Interviewer: The target is CymR, an HTH-type transcriptional regulator from Spirochaetota.

Target sequence: MKLSTKGRYSLETMVYLATSKDLVSIRTISEATGISSGYLEQLMIPLRQAGLVVSQRGVQGGYAIARKKITCHDVLLASEGEFTPTPCKDCTQTTICKTHQIWALLENAVIDYSKNVYIEDLAGHLLEGQKGGGI

Starting minibinder: GAAARRRRRVREAFRREKGFPYLDIALAVMFDERLTRRDLRELGRFIQERFRRRYGEPDPDDRRALEAFLADFRARRVAAA

Computed backbone of the complex, before any changes:
Amino acid sequence: MKLSTKGRYSLETMVYLATSKDLVSIRTISEATGISSGYLEQLMIPLRQAGLVVSQRGVQGGYAIARKKITCHDVLLASEGEFTPTPCKDCTQTTICKTHQIWALLENAVIDYSKNVYIEDLAGHLLEGQKGGGI
Amino acid sequence: GAAARRRRRVREAFRREKGFPYLDIALAVMFDERLTRRDLRELGRFIQERFRRRYGEPDPDDRRALEAFLADFRARRVAAA
Repeated sequence: MKLSTKGRYSLETMVYLATSKDLVSIRTISEATGISSGYLEQLMIPLRQAGLVVSQRGVQGGYAIARKKITCHDVLLASEGEFTPTPCKDCTQTTICKTHQIWALLENAVIDYSKNVYIEDLAGHLLEGQKGGGI
Repeated sequence: GAAARRRRRVREAFRREKGFPYLDIALAVMFDERLTRRDLRELGRFIQERFRRRYGEPDPDDRRALEAFLADFRARRVAAA
């Protein structure tokens, strides 16, 4: 199974926002992440609807992470909807297919991992990793 | 450039997250990144351990299926590049 570009960029955006205490403009996020401003605005819609980011209009406007304890799963669910459909959905032989069983083990492990990884912890690791180099 | 360095640092932050011993495998799957030889070894151990916990010790047919899965996984990652 493979994450879409939307899911990956949403995770990167959320981790970046979690490194800041202030609202961050779309332009600043775009420069830091390499994601176009237009695409970032599209990503923000489902993230805001899910309550993961807040926004403010005006001269000092921008985006910020909405709360503590946001998981990677929260971000992926908001951006992808159902992000882990089985690749063998239409196959009638899944109960006897050993390859399908192995895929399910991997997919379930990735889902479980994503529910136990907090965006704030990743941002903290990113900031700590800077002692050997800059952003 | 700077965007590429940030993406790599984000991935490194994922790699440093404590409490999940197969973090590199999860990151490779989540970010669709190429796997190193070391990553493939860890994926093999990870899958074999989870298989053993769910289904018990693999017989020869199960071992062939596990090897075929890893070969297919690597081939698709290379073919997708």

Designer: Every structure and outcome here comes from computation, not from an assay.

Interviewer: Suppose someone swaps R7N+V10Y+F51P+R76L into the binder. Arg7 rests on target Glu12 and Phe51 on target Leu105, while Val10 and Arg76 make only glancing contact. Is that an upgrade?

Designer: No, a predicted downgrade, with no reliable pose. Proline may disrupt the binder's third helix, though any of the replacements could contribute. The starting design remains the parent.

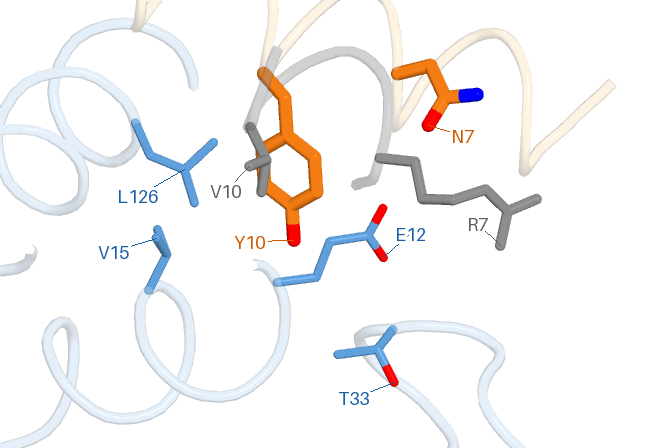
R7N+V10Y near target Glu12, Val15 and Leu126, with old side chains gray, new ones orange and target residues blue. In every panel, a dashed line is a polar contact in that particular model; the text follows the consensus of the predictions, so the two can differ.

Interviewer: Would K18R+R54Q outcompete the parent? Lys18 grazes target His125, and Arg54 lies against target Leu105.

Designer: Plausibly not; they look evenly matched in the prediction, so the parent stays. The mutant's pose is uncertain, but keeping one positive charge and a fairly long side chain at 54 may change little.

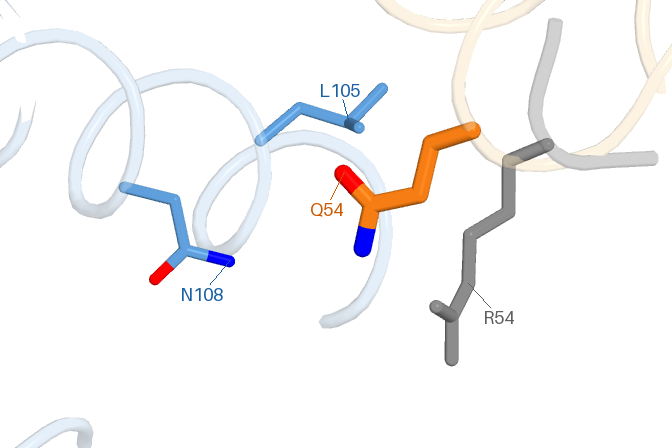
R54Q beside target Leu105 and Asn108.

Interviewer: Does A2Y+R9L+E17R+L43H improve binding? Arg9 touches target Leu126, and Glu17 hydrogen-bonds to target His125. Leu43 skims target Leu106, and Ala2 has no steady partner.

Designer: No, a predicted regression. The mutant can't be placed confidently, so contacts offer no explanation.

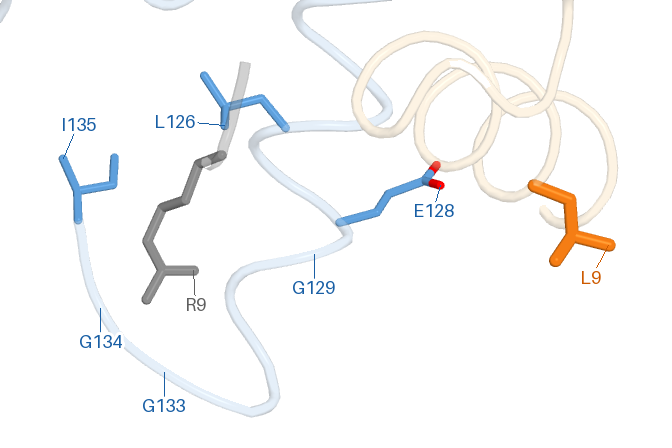
R9L laid onto the parent's pose, near target Leu126 and Ile135.

Interviewer: Suppose we try F69Y+R76E. Phe69 sits against target Ile102 and Trp103, and Arg76 brushes that tryptophan. An upgrade?

Designer: No, a computed downgrade, without a dependable pose. A hydroxyl may suit that greasy patch poorly, but the charge reversal could matter too.

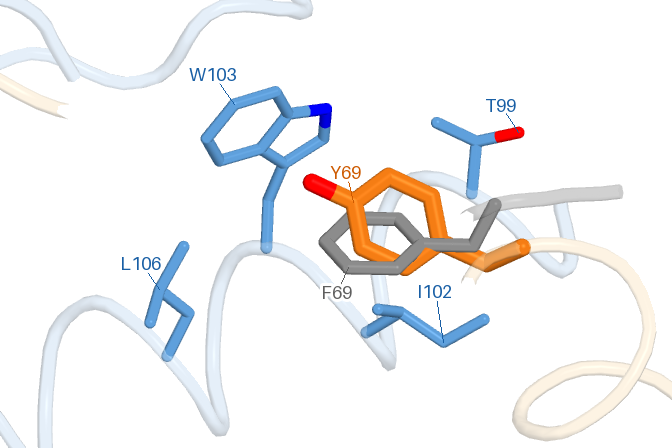
F69Y among target Ile102, Trp103 and Leu106.

Interviewer: Would R7K+R16Y+Y55Q+R76K beat the parent? Arg7 meets target Glu12 and Tyr55 covers target Leu105; the other two arginines hardly reach the target.

Designer: No, it is expected to lose. Its placement is unclear, so lost aromatic cover on Leu105 is only a guess.

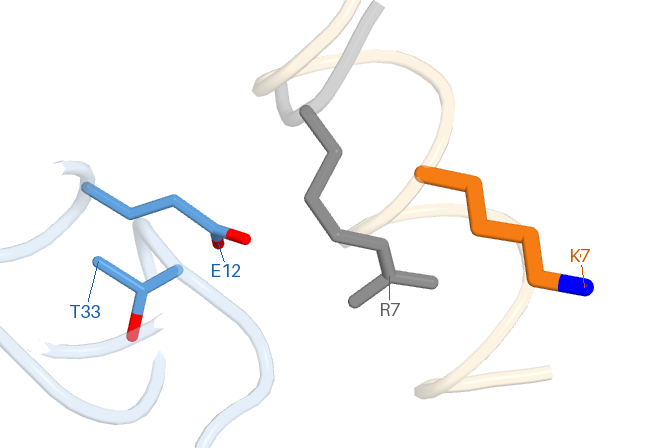
R7K near target Glu12 and Thr33.

Interviewer: Is D32E+F51L an improvement? Asp32 forms a salt bridge with target Lys2, and Phe51 leans on target Leu105.

Designer: No, the prediction is a regression, with no settled pose. Both replacements preserve the general chemistry, so shape or reach may matter.

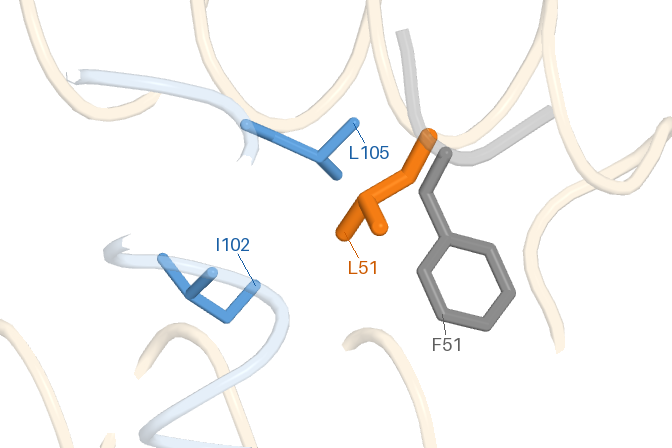
F51L beside target Ile102 and Leu105.

Interviewer: Suppose it's E17H+F31E. Glu17 touches target Val117 and His125, and Phe31 rests on target Arg8 and Leu11. Is that a step up?

Designer: No, a predicted step down. The pose is unresolved, but trading a ring for a charge beside Leu11 could cost hydrophobic contact.

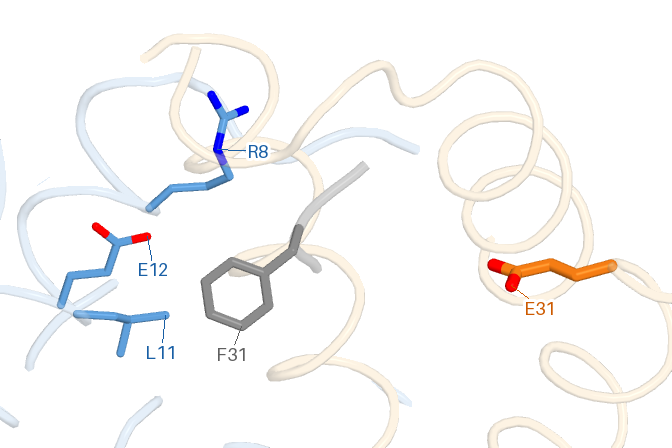
F31E laid onto the parent's pose, by target Arg8, Leu11 and Glu12.

Interviewer: Would A13I+F51V outcompete the parent? Ala13 fits against target His125 and Leu126, and Phe51 against target Leu105.

Designer: No, in the model it loses and finds no convincing pose. Isoleucine could crowd alanine's spot, or valine could be too short to replace the ring.

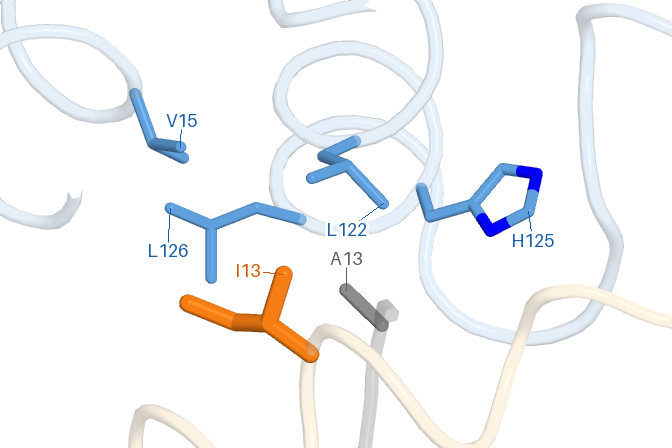
A13I near target Leu122, His125 and Leu126.

Interviewer: Does R9A+A26I improve binding? Arg9 lies on target Leu126, and Ala26 on target Tyr113.

Designer: Yes, a predicted improvement, and it becomes the parent. Ile26 reaches target Leu106 and Val110, Ala9 only grazes Leu126, and binder Arg16 settles against target His125. A larger nonpolar side chain probably fills that hydrophobic surface better, though the two replacements share the credit.

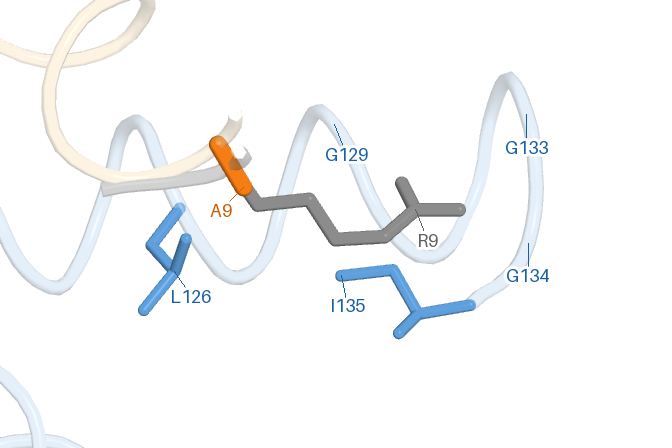
R9A near target Leu126, Gly129 and Ile135.

Interviewer: Suppose this new parent gets F51E+D61N. Phe51 contacts target Leu105, and Asp61 target Lys98. An upgrade?

Designer: No, a large predicted downgrade, with no trustworthy pose. Putting a charge beside leucine and removing one beside lysine both seem unfavorable. Each mutant lacking Phe51 has lost, although always with other replacements aboard.

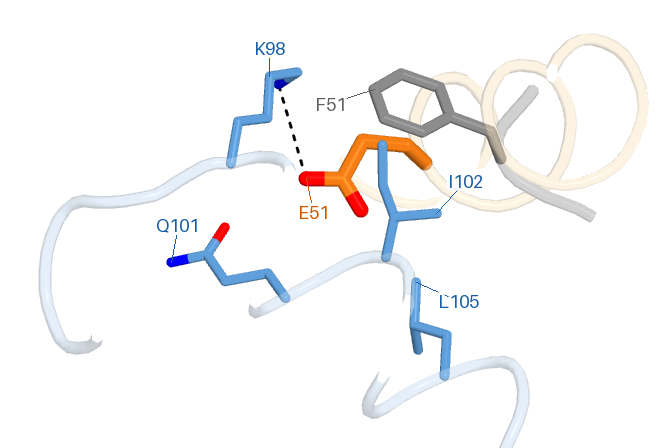
F51E near target Ile102 and Leu105.

Interviewer: Would E17T+D32G outcompete the parent? Glu17 touches target Val117 and hydrogen-bonds to target His125, close to target Asp121. Asp32 now has no steady contact.

Designer: Yes, by a wide predicted margin, so both carry forward. Thr17 hydrogen-bonds to target Tyr113 and nestles against it and Val117, while Gly32 skims target Lys2. Threonine likely relieves repulsion from Asp121, but arginine and histidine also removed that negative charge and appeared in losing mutants, so its small size and hydroxyl may count. Glycine may also ease the loop.

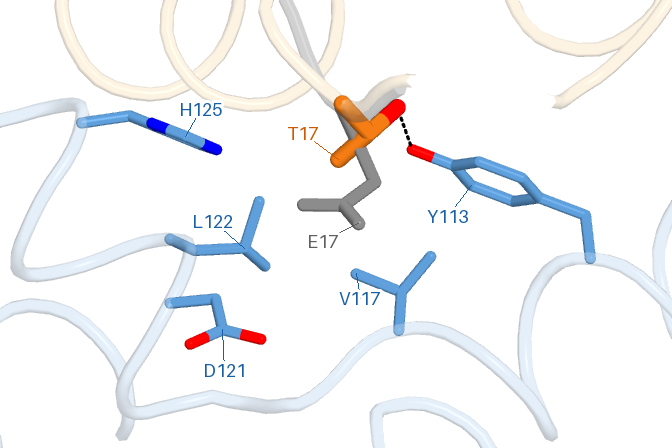
E17T among target Tyr113, Val117, Asp121 and His125.

Interviewer: Does G1S+E42D+D61E+L66I improve binding? Asp61 touches target Lys98 and Leu66 target Ile102; Gly1 and Glu42 have no lasting contacts.

Designer: Yes, a computed improvement, and this is the new parent. Glu61 and Ile66 keep the same partners, while binder Ile47 shifts from target Leu105 to Ile102. The fit may be subtly better, but the contacts don't really explain the gain.

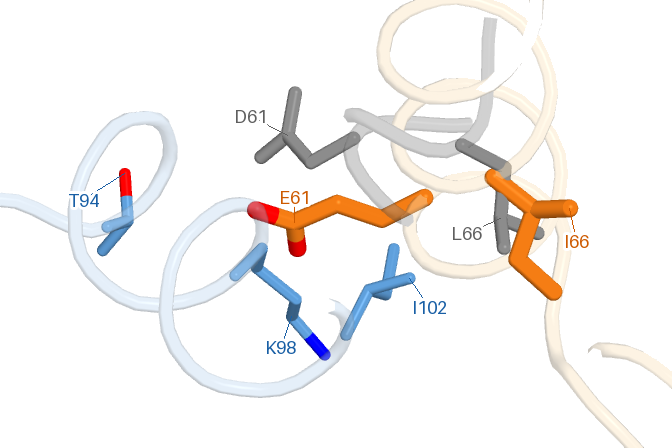
D61E+L66I by target Thr94, Lys98 and Ile102.

Interviewer: Suppose someone swaps in F14P+R54Q. Phe14 lies against target Cys72, Tyr113 and Leu122, and its backbone hydrogen-bonds to Tyr113. Arg54 rests on target Leu105. An upgrade?

Designer: No, a steep predicted downgrade. The pose shifts, Pro14 merely brushes target Gly124, and Gln54 scarcely reaches Leu105. R54Q was in an evenly matched mutant earlier, so I suspect the proline, which removes the ring and strains a helix.

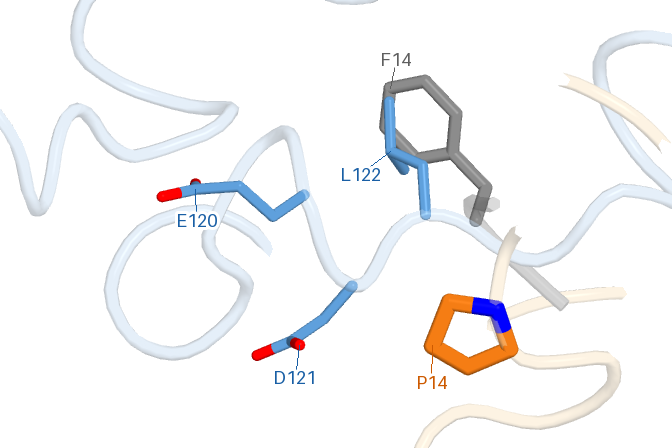
F14P with the old binder laid onto the new pose, near target Glu120, Asp121 and Leu122.

Interviewer: Would F14M+F31Q outcompete the parent? Phe14 has those same partners, and Phe31 leans on target Arg8.

Designer: No, it is expected to lose badly. Met14 keeps only Leu122, Gln31 grazes target Leu3 and Arg8, and binder Thr17 loses its hydrogen bond to Tyr113. Flexible side chains apparently can't supply the broad surfaces of these rings, though I can't divide the blame.

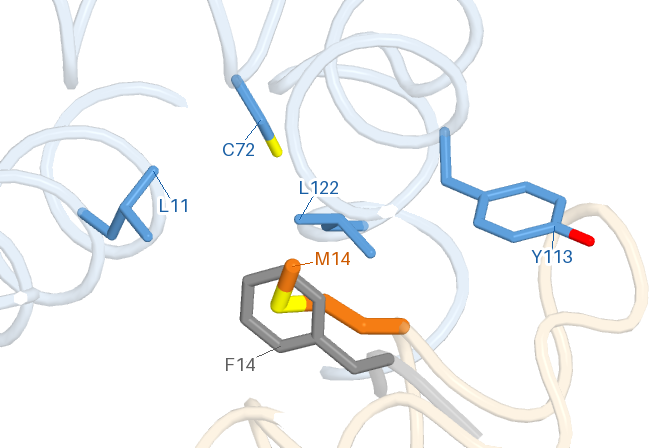
F14M among target Leu11, Cys72, Tyr113 and Leu122.

Interviewer: Does A9R+D42E+E61D+I66L, which restores starting residues, improve binding? Ala9 skims target Leu126, Glu61 touches target Lys98, Ile66 touches target Ile102, and Asp42 has no steady partner.

Designer: No, a large predicted regression. Arg9 regains Leu126 and Leu66 keeps Ile102, but Asp61 hardly reaches Lys98. Binder Phe14 and Thr17 both lose their hydrogen bonds to target Tyr113, suggesting that changes elsewhere can unseat that region.

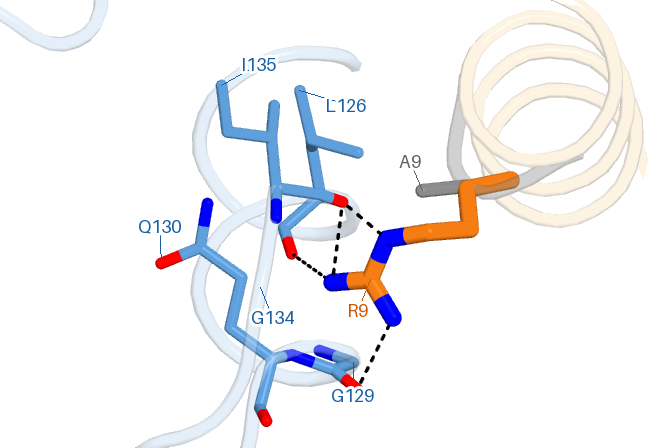
A9R near target Leu126, Gln130 and Ile135.

Interviewer: Suppose we make T17A+G32D. Thr17 hydrogen-bonds to target Tyr113 and touches target Val117; Gly32 brushes target Lys2. An upgrade?

Designer: No, a sharp computed downgrade, even though Asp32 forms a salt bridge with Lys2. Ala17 makes only faint contacts, and binder Leu27 and Met30 come away from Tyr113. Being small and uncharged seems insufficient at 17, although Asp32 may carry its own cost.

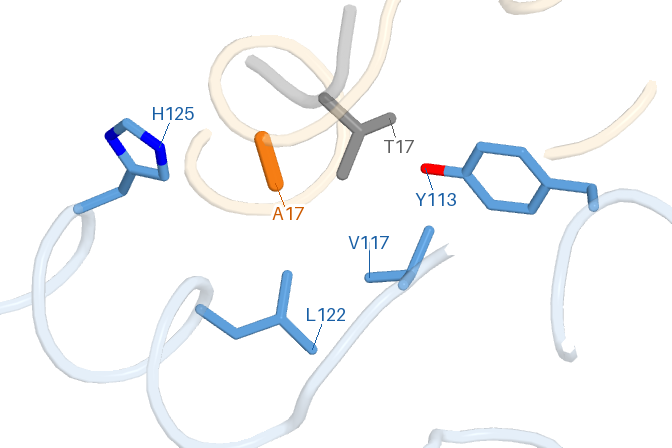
T17A among target Tyr113, Val117, Leu122 and His125.

Interviewer: Would R16Y+I26L+R50Q+F69Q beat the parent? On the target, Arg16 hydrogen-bonds to the backbone of His125, Ile26 touches Val110 and Tyr113, Arg50 forms a salt bridge with Asp112, and Phe69 covers Ile102, Trp103 and Leu106.

Designer: No, the model has it losing. Tyr16 stays on His125, Leu26 adds target Leu106 and Ala109, and Gln69 hydrogen-bonds to Trp103. But Gln69 leaves Leu106, Gln50 loses the salt bridge, and binder Phe14 and Thr17 lose their hydrogen bonds to Tyr113. Those losses probably outweigh the additions.

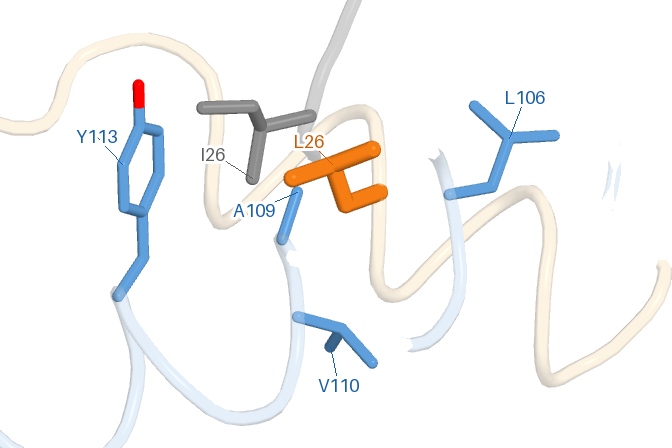
I26L among target Leu106, Ala109, Val110 and Tyr113.

Interviewer: Does R6W+R7E+F14I+F46Y improve binding? On the target, Arg6 hydrogen-bonds to the backbone of Ala32, Arg7 forms a salt bridge with Glu12, Phe14 touches Cys72, Tyr113 and Leu122, and Phe46 touches Leu106.

Designer: No, a large predicted regression. Trp6 spreads across target Glu12, Val15, Tyr16, Thr33 and Leu126, but Glu7 now faces a like charge in Glu12. Ile14 loses Cys72 and the backbone hydrogen bond, and Tyr46 moves to target Ala109. Repulsion and poorer packing are the likely costs.

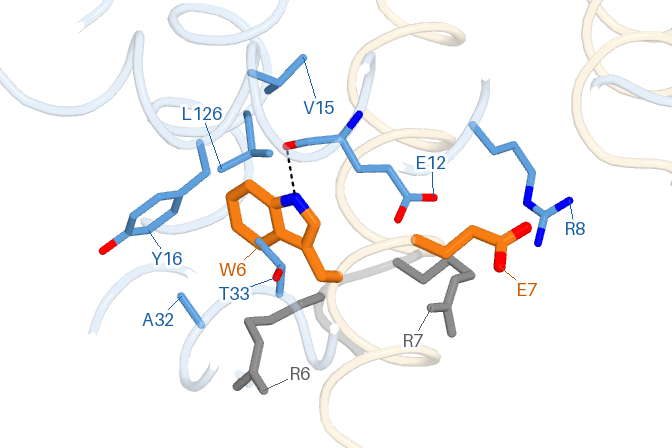
R6W+R7E near target Glu12, Tyr16, Ala32 and Thr33.

Interviewer: Which design comes out best overall?

Designer: The parent carrying G1S+R9A+E17T+A26I+D32G+E42D+D61E+L66I. It is predicted to bind far better than the start, with a confidently modelled interface.

Final sequence: SAAARRRRAVREAFRRTKGFPYLDIILAVMFGERLTRRDLRDLGRFIQERFRRRYGEPDPEDRRAIEAFLADFRARRVAAA

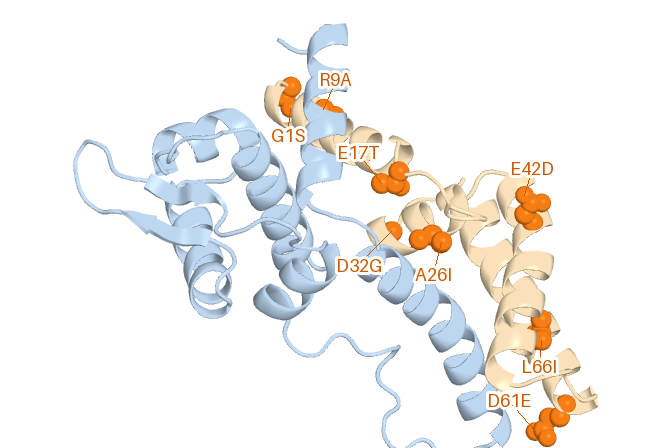
The final complex, with the target pale blue, the binder pale orange and side chains differing from the start as orange spheres.

Interviewer: What does this target want from a binder?

Designer: The predictions favor close packing around target Tyr113, with an aromatic ring at binder position 14, a small hydrogen-bonding threonine at 17 and a branched hydrophobic residue at 26, supported by Phe20, Leu23, Leu27 and Met30. They also favor nonpolar cover for target Ile102, Trp103, Leu105 and Leu106, from binder Phe46, Ile47, Phe51, Ile66 and Phe69. Charges are best complementary: binder Arg7 with target Glu12, Arg50 with target Asp112, and acids at 61 and 62 with target Lys98.

They argue against proline in the helices, like charges facing each other, and giving up the phenylalanines at 14, 31, 51 and 69. The replacements all came in groups, so each preference is an inference, but new contacts elsewhere don't appear to make up for loosening the fit around Tyr113.